The starting design is an antibody Fv set against the helices of an OsmC-like protein from Bacilli. Its heavy chain (HC) makes most of the contacts, with the light chain (LC) at one edge.

Target: MYKAQGTIKEGFTTTAVTSSGGKYKMFIEENSDGPMDLFSVAYVGCISMCAKGYFLRTYTLKNLQLNVELTVDYDNKKIVADIYVDRTEEQLACGDRQGVLDNIKLRCKVSHLLTSDLDINYNVKPLKK

Starting design: VH: EVQLVESGGGLVQPGGSLRLSCAASGFIFRAHKIHWVRQAPGKGLEWVASITGTPQHASYADSVKGRFTISADTSKNTAYLQMNSLRAEDTAVYYCARLVEFYFFFPDDDYDRDYWGQGTLVTVSS VL: DIQMTQSPSSLSASVGDRVTITCRASQSIDNDLAWYQQKPGKAPKLLIYSASNLDSGVPSRFSGSRSGTDFTLTISSLQPEDFATYYCQQQYTETLTFGQGTKVEIK

Here is the predicted structure of the unmutated complex.
């Protein structure tokens, strides 16, 4: 069970508190995060944790580096996640790519709440040079 | 409901072979790691082997390397332990298990829970 | 392989006693340690994972702690149902290892 309370008074600044005590501020001014930005943070975090979890379960790779770049294109109902992992293309092709994809699709509860008409693409790649 | 059921134990002569099965239900088999853990009579727990479903990545304890082979049939949700060149010290109850994973996912996710079968007895004796 | 040295190998205690079992890893394993309880004829039951986290449904009299490579399982007030053998287990590497076990007996 996940709960949050939001408060908005004058203007459009919203403050929110989660049941765990996390505090968040959303604002429409320059250099401020809005609701879509916080959604993107939650989603990229979920993807990152699920991707690393696959390597932890499979190989116990506790220090494996990975980076995720998420693009949410609302107008085209398209989401792209580029997942860069410290694995060679050969390792990815031999099973790790599919293993990461499977783990994200099965365990990322944030993505399970999304509508089925979204075009979501997860791309697993070696780290950038 | 997650269940793991071992079968295939029995009496076998030294140098013989035996194949254990671990039938799994109630979870997506190919997305998990399955372990075999054994316990000799009156002794402690000893990890034997593990396998993942996708890819099928196997690991073995030094005591069984070269003699035991772990495998999986994801279409049957079943893991297998092929035991060859059996010795008296392989006599044990063999458990299959899906062990808790020590990383942050959703806290109430079934994927993070610990499950064991009830074990199957293997006796290696003349 | 990482060796897990568990002590004592057995102990006798009375209901209500505070019981402490220790486990030492042969190298750093971060918090990647679990504690199991096993009763005769039964499969092991997880008590604690990640060194200090209670598994669901485990009584609060059980607790786990870490100091470097030394890990401690504590039962704050021993109950009759706590008669069992206790094992530590590391998951820091792909090759898992258990401690030798600690048998807890009632006096």
């Amino acid at each position: 069970m996940y709960k949050a309370q939001g408060t908005i008074k004058e203007g459009f600044t919203t403050t929110a508190v989660t049941s765990s005590g996390g505090k968040y501020k959303m604002f429409i001014e320059e250099n401020s995060d809005g609701p879509m930005d916080l959604f993107s943070v939650a989603y990229v975090g979920c993807i990152s944790m699920c991707a690393k979890g696959y390597f932890l379960r499979t190989y116990t790779l506790k220090n494996l580096q990975l980076n995720v770049e998420l693009t949410v294109d609302y107008d085209n109902k398209k989401i792209v996640a580029d997942i860069y992992v410290d694995r060679t293309e050969e390792q990815l092709a031999c099973g790790d790519r599919q293993g990461v994809l499977d783990n994200i699709k099965l365990r990322c509860k944030v993505s399970h709440l999304l509508t089925s008409d979204l075009d979501i693409n997860y791309n697993v790649k070696p780290l950038k040079k | 409901e997650v269940q793991l059921v071992e079968s295939g134990g029995g009496l076998v002569q030294p140098g013989g072979s035996l194949r254990l099965s671990c039938a799994a239900s109630g979870f997506i088999f190919r997305a998990h790691k399955i372990h075999w853990v054994r316990q000799a009579p009156g002794k402690g727990l000893e990890w034997v082997a593990s396998i993942t479903g996708t890819p099928q990545h196997a690991s073995y304890a030094d005591s069984v390397k070269g003699r035991f082979t772990i495998s999986a049939d994801t279409s049957k949700n079943t893991a297998y332990l092929q035991m060859n060149s059996l010795r008296a010290e392989d006599t044990a109850v063999y458990y299959c298990a899906r062990l808790v994973e020590f990383y942050f996912f959703f806290p109430d996710d079934d994927y993070d829970r610990d499950y064991w079968g009830q074990g199957t007895l293997v006796t290696v004796s003349s | 392989d990482i060796q897990m040295t568990q002590s004592p190998s057995s102990l006798s205690a009375s209901v209500g006693d505070r019981v402490t079992i220790t486990c030492r890893a042969s190298q750093s394993i971060d918090n990647d340690l679990a504690w199991y309880q096993q009763k005769p004829g039964k499969a092991p039951k997880l008590l604690i994972y990640s060194a200090s986290n209670l598994d669901s449904g485990v009584p609060s009299r059980f607790s786990g702690s870490r100091s470097g490579t030394d890990f401690t399982l504590t039962i704050s007030s021993l109950q009759p149902e706590d008669f069992a053998t206790y094992y530590c287990q590391q998951q820091y590497t792909e090759t898992l290892t258990f401690g030798q076990g600690t048998k807890v007996e009632i006096k």

Numbering is sequential along each chain, and residues without an HC or LC label belong to the target. The HC loops gather around Arg57 and Thr58 and reach Met49 and the stretch from Leu106 to Lys109, while the LC meets Lys62. Every structure here, and every verdict on whether binding rises, falls or holds, comes from computation rather than experiment.

## Mutant 1

We change HC phenylalanine 104 to tryptophan, LC aspartate 30 to isoleucine and LC aspartate 32 to threonine. Only the last has a firm contact, a salt bridge to Lys62. Predicted binding is weaker. The tryptophan reaches Met49, Gly53, Asn103 and Arg107, but the bridge disappears, which may outweigh that gain.

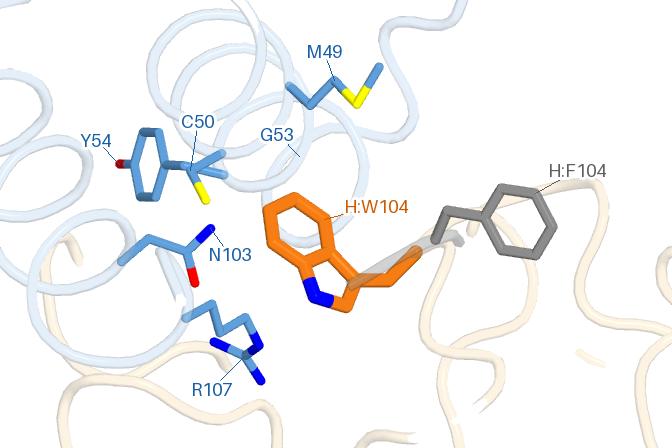
HC phenylalanine 104 (gray, overlaid on the new pose) to tryptophan (orange), with target residues including Met49 and Arg107 in blue. Here and below, any dashes link polar atoms that lie close in one sampled model; the discussion ignores those that don't recur across predictions.

## Mutant 2

Now take HC lysine 33 to tyrosine and HC histidine 57 to leucine. The lysine hydrogen-bonds to the backbone of Arg57; the histidine rests on Thr58 and Tyr59. This ranks far lower. The complex cannot be placed reliably, so contacts offer no explanation.

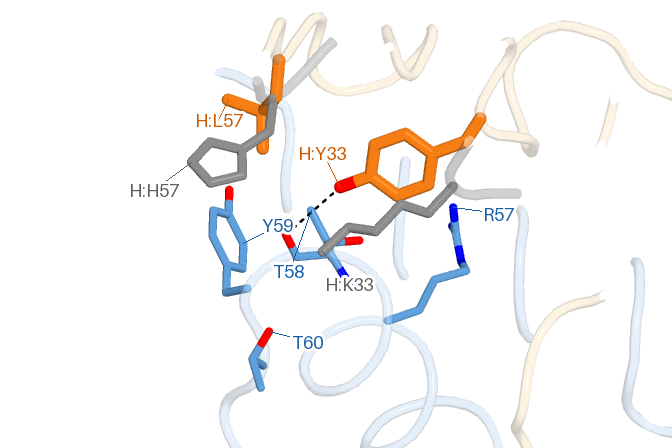
HC lysine 33 to tyrosine and histidine 57 to leucine, with target Arg57 through Thr60.

## Mutant 3

The edits are HC phenylalanine 106 to threonine, HC tyrosine 111 to tryptophan and LC tyrosine 92 to leucine. The phenylalanine lies against Cys46, Cys108 and Lys109, the tyrosines against Arg107 and Lys62 respectively. The mutant ranks worse. Tryptophan adds Leu106, but both smaller residues only graze the target, probably leaving too much packing unreplaced.

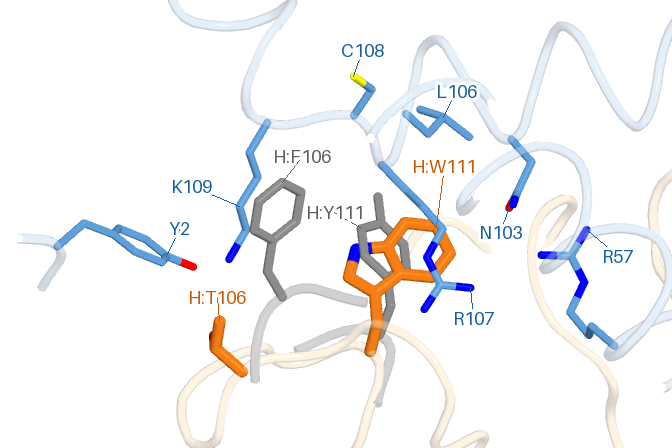
HC phenylalanine 106 to threonine and tyrosine 111 to tryptophan, near target Leu106 through Lys109.

## Mutant 4

Here we change HC histidine 57 to glutamine, over Thr58 and Tyr59, and LC threonine 93 to tyrosine, at the fringe of Thr60. The ranking hardly moves. Both keep their neighbours, suggesting some tolerance here.

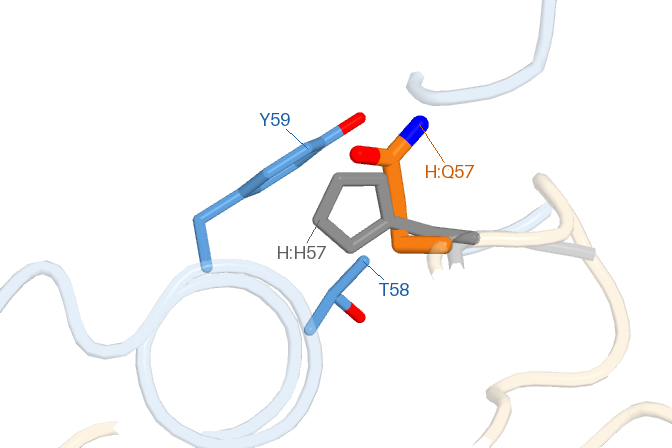
HC histidine 57 to glutamine, with target Thr58 and Tyr59.

## Mutant 5

We return to the rings by Lys109 and Arg107: HC phenylalanine 106 to aspartate and HC tyrosine 111 to asparagine. Predicted binding holds about level. Aspartate forms a salt bridge with Lys109, while asparagine meets Leu106 and makes a backbone hydrogen bond with Arg107. Polar contacts may repay the lost packing.

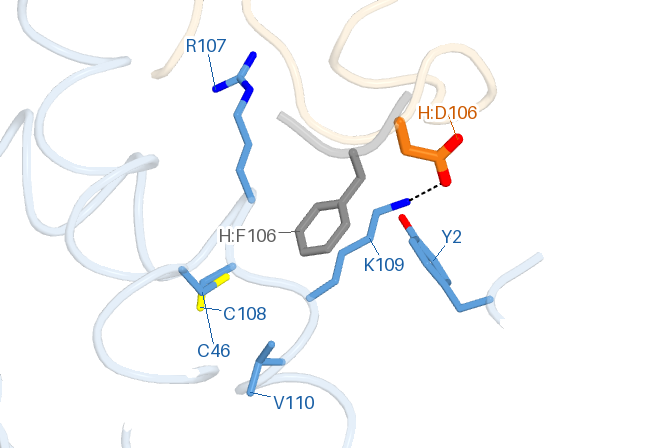
HC phenylalanine 106 to aspartate, near target Cys46, Cys108 and Lys109.

## Mutant 6

Consider HC threonine 54 to glycine and HC tyrosine 103 to lysine. The threonine skims the target; the tyrosine touches Gly53 and Leu56 and hydrogen-bonds to Arg57. The pair ranks lower. Lysine finds no partner, and HC Glu101 loses its bridge to Arg57. Added positive charge may be unwelcome near that arginine.

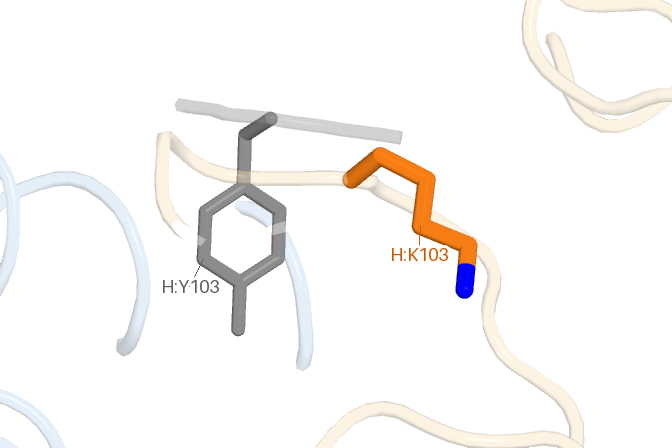
HC tyrosine 103 to lysine, overlaid, with no target residue near enough to draw.

## Mutant 7

This one combines HC alanine 31 to tryptophan, HC threonine 54 to histidine and HC tyrosine 111 to glutamine. The alanine has a backbone hydrogen bond with Arg57, the threonine brushes Gln98, and the tyrosine leans on Arg107. Predicted binding is much weaker. The new rings reach Leu106 and Gln98, but the hydrogen bond goes and glutamine scarcely meets Arg107. Perhaps the bulk unsettles the loops.

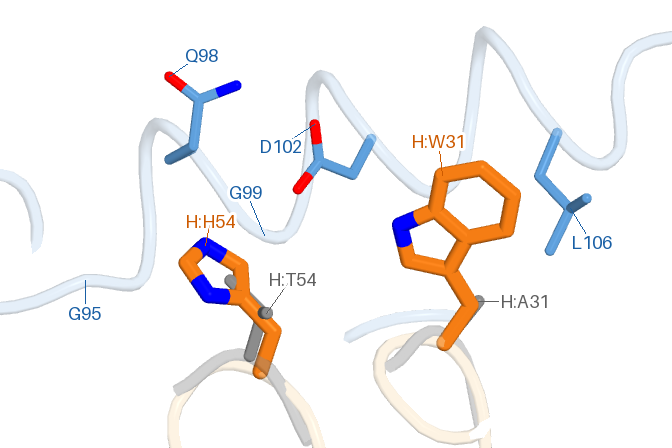
HC alanine 31 to tryptophan and threonine 54 to histidine, near target Gln98 and Leu106.

## Mutant 8

We pair HC threonine 52 to valine, against Thr58, with HC tyrosine 111 to asparagine, against Arg107. This ranks higher, and both edits carry forward into the best design so far. Valine keeps Thr58, and asparagine touches Leu106. Arg107 now hydrogen-bonds with HC Asn111, HC His32 and HC Ala31, which lets go of Arg57. That network plausibly helps, though it also appeared in mutant 5 without a net gain, and neither edit is tested alone.

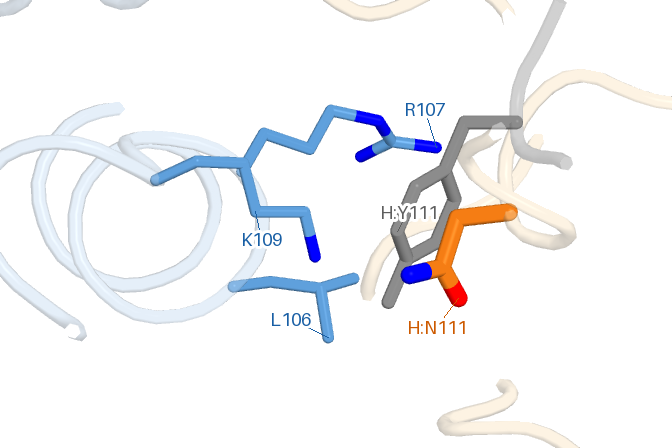
HC tyrosine 111 to asparagine, with target Leu106, Arg107 and Lys109.

## Mutant 9

On that background come HC phenylalanine 105 to glycine and HC aspartate 109 to phenylalanine. The old ring covers Met49, and the aspartate pairs with Lys109. Predicted binding weakens. Neither replacement holds the target, and HC Asn111 loses its contacts too, so the damage seems to spread along the loop.

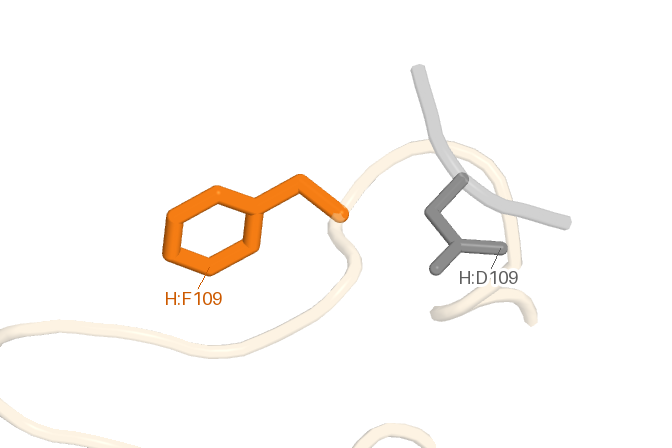
HC aspartate 109 to phenylalanine, overlaid, with no target residue in drawing range.

## Mutant 10

We try HC isoleucine 28 to arginine, HC phenylalanine 105 to leucine and HC aspartate 112 to proline. Their partners are Leu106, Met49 and, through a salt bridge, Arg107. The result ranks far worse. Leucine lies against Met49 and Cys46, but arginine and proline make no lasting contact. Proline may also distort the loop, since HC Asn111 disengages.

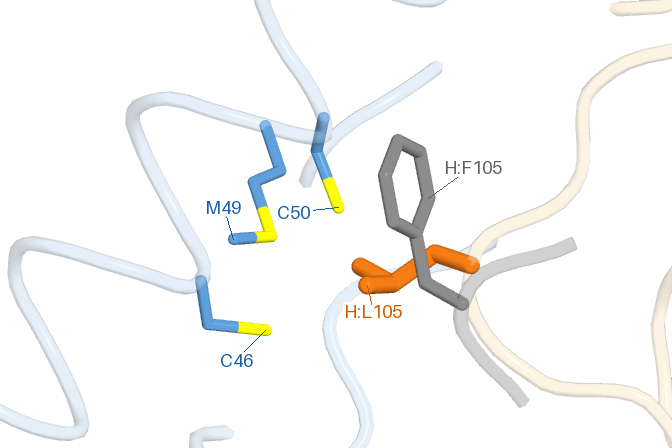
HC phenylalanine 105 to leucine, with target Cys46, Met49 and Cys50.

## Mutant 11

Take HC proline 55 to serine, HC asparagine 111 to glycine and LC tyrosine 92 to glutamate. Proline nestles among Tyr54, Thr58 and Gly95, asparagine holds Leu106 and Arg107, and tyrosine touches Lys62. It ranks below the best design so far. Glutamate gains a bridge to Lys62, apparently too little to offset the loosened HC contacts.

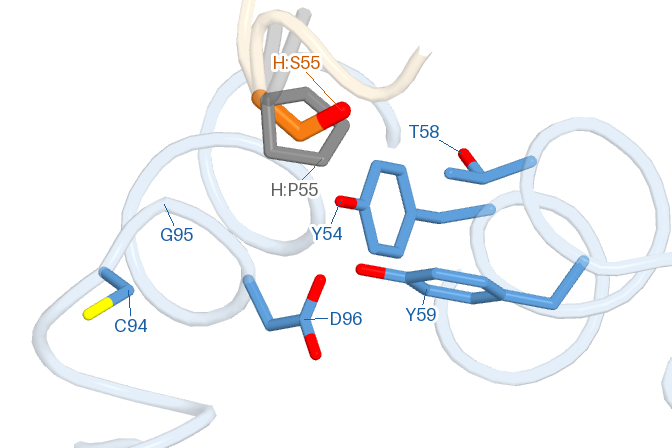
HC proline 55 to serine, near target Tyr54, Thr58 and Gly95.

## Mutant 12

Next are LC tyrosine 92 to isoleucine, on Lys62, and LC threonine 93 to glutamate, just reaching Thr60. Predicted binding is essentially unchanged. Both new residues make only glancing contact, but LC Asp30 now bridges to Lys62, possibly compensating.

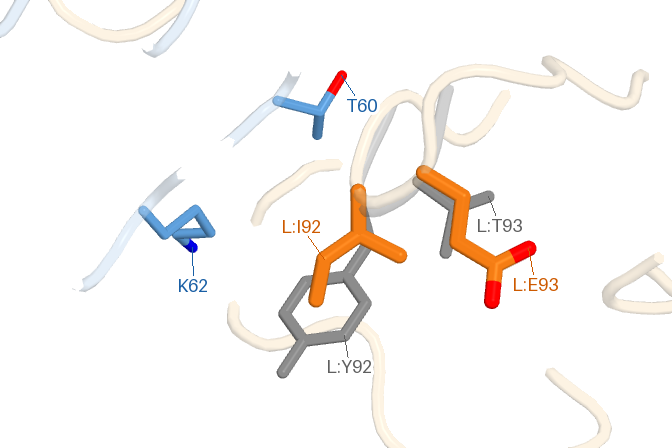
LC tyrosine 92 to isoleucine and threonine 93 to glutamate, with target Thr60 and Lys62.

## Mutant 13

We change HC lysine 33 to isoleucine, HC proline 55 to leucine and HC glutamate 101 to tryptophan. Lysine and glutamate make polar bonds with Arg57, while proline sits by Tyr54, Thr58 and Gly95. This ranks much lower. Both replacements at Arg57 touch it without those bonds, and leucine trades Tyr54 and Thr58 for Tyr59. Greasy contact seems a poor substitute for the original fit.

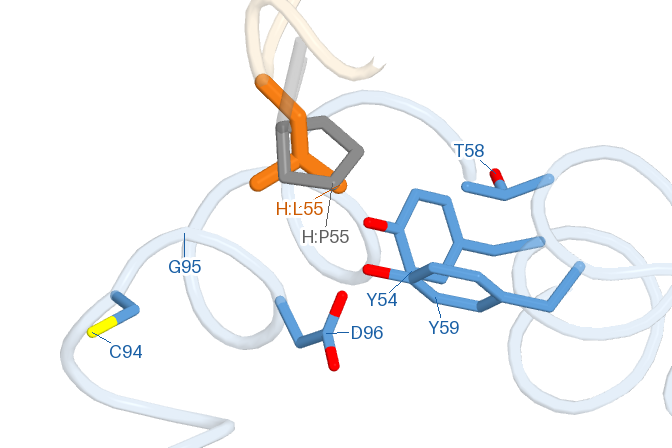
HC proline 55 to leucine, near target Tyr54, Tyr59 and Gly95.

## Mutant 14

The edits are HC phenylalanine 105 to aspartate, HC aspartate 109 to glycine and LC tyrosine 92 to arginine, at contacts with Met49, Lys109 and Lys62 respectively. Predicted binding is far weaker. Both HC contacts vanish, and the arginine lies against Lys62, where like charges probably add a penalty.

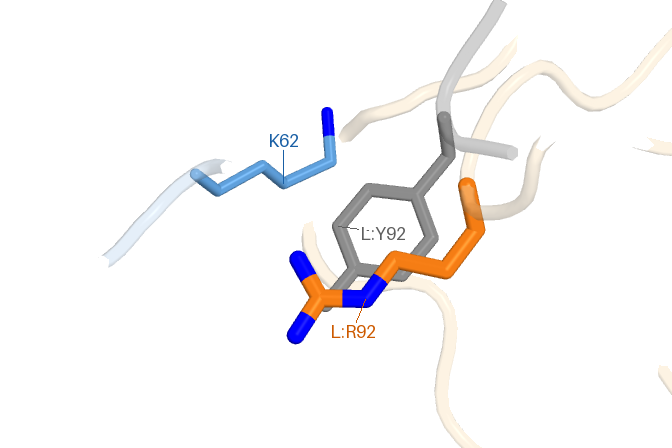
LC tyrosine 92 to arginine, with target Lys62.

## Mutant 15

Now come HC arginine 30 to histidine, HC alanine 31 to tyrosine and HC glutamate 101 to glutamine. Arginine bridges to Asp102, glutamate to Arg57, and alanine hydrogen-bonds with Arg107. The mutant ranks worse. Tyrosine gains Arg57, Asp102 and Leu106, but both bridges and the hydrogen-bond network around Arg107 are lost, likely the greater cost.

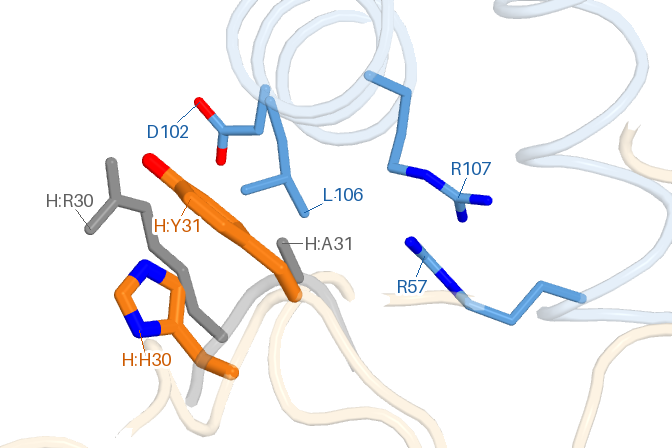
HC alanine 31 to tyrosine and arginine 30 to histidine, with target Arg57, Asp102, Leu106 and Arg107.

## Mutant 16

We try HC glutamine 56 to glycine, HC phenylalanine 102 to proline and HC tyrosine 103 to glycine. Only the tyrosine has steady partners, now Leu56 and Lys62. Predicted binding is stronger, and all three edits stay. HC Pro102 and HC Gly103 merely brush Leu56, and HC Glu101 loses its salt bridge. However, HC Phe106 gains Arg107, and LC Tyr92 adds a backbone hydrogen bond with Lys62. Proline and glycine may let the long loop settle differently, though no single edit can take the credit.

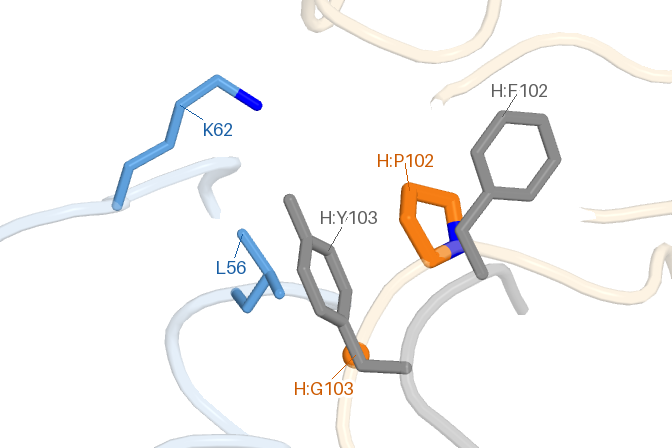
HC tyrosine 103 to glycine and phenylalanine 102 to proline, with target Leu56 and Lys62.

## What this target wants

The best design overall combines mutants 8 and 16. It ranks far above the start, with a confidently predicted interface.

Final design: VH: EVQLVESGGGLVQPGGSLRLSCAASGFIFRAHKIHWVRQAPGKGLEWVASIVGTPGHASYADSVKGRFTISADTSKNTAYLQMNSLRAEDTAVYYCARLVEPGFFFPDDDNDRDYWGQGTLVTVSS VL: DIQMTQSPSSLSASVGDRVTITCRASQSIDNDLAWYQQKPGKAPKLLIYSASNLDSGVPSRFSGSRSGTDFTLTISSLQPEDFATYYCQQQYTETLTFGQGTKVEIK

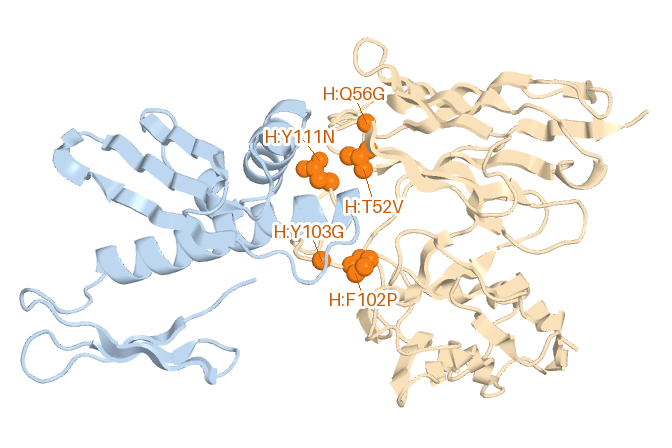
The final complex, with the target pale blue, the binder pale orange and the changed side chains as orange spheres.

The predictions favor complementary charges: HC Arg30 for Asp102, HC Asp109 for Lys109, HC Asp112 for Arg107 and LC Asp32 for Lys62. They also favor hydrogen bonds from HC Lys33 to Arg57 and from HC Asn111 to Arg107, and compact nonpolar packing from HC Ile28, Val52 and Pro55. In the long loop, HC Phe104 ends up covering Met49 and Cys50, and HC Phe106 covers Cys46 and Cys108, while backbone shape may matter more than rings at HC 102 and 103.

Because the edits come in groups, the warnings are inferences. The predictions disfavor bulk at HC 31, positive charge beside Arg57 or Lys62, and stripping away packing or salt bridges with nothing gained in return.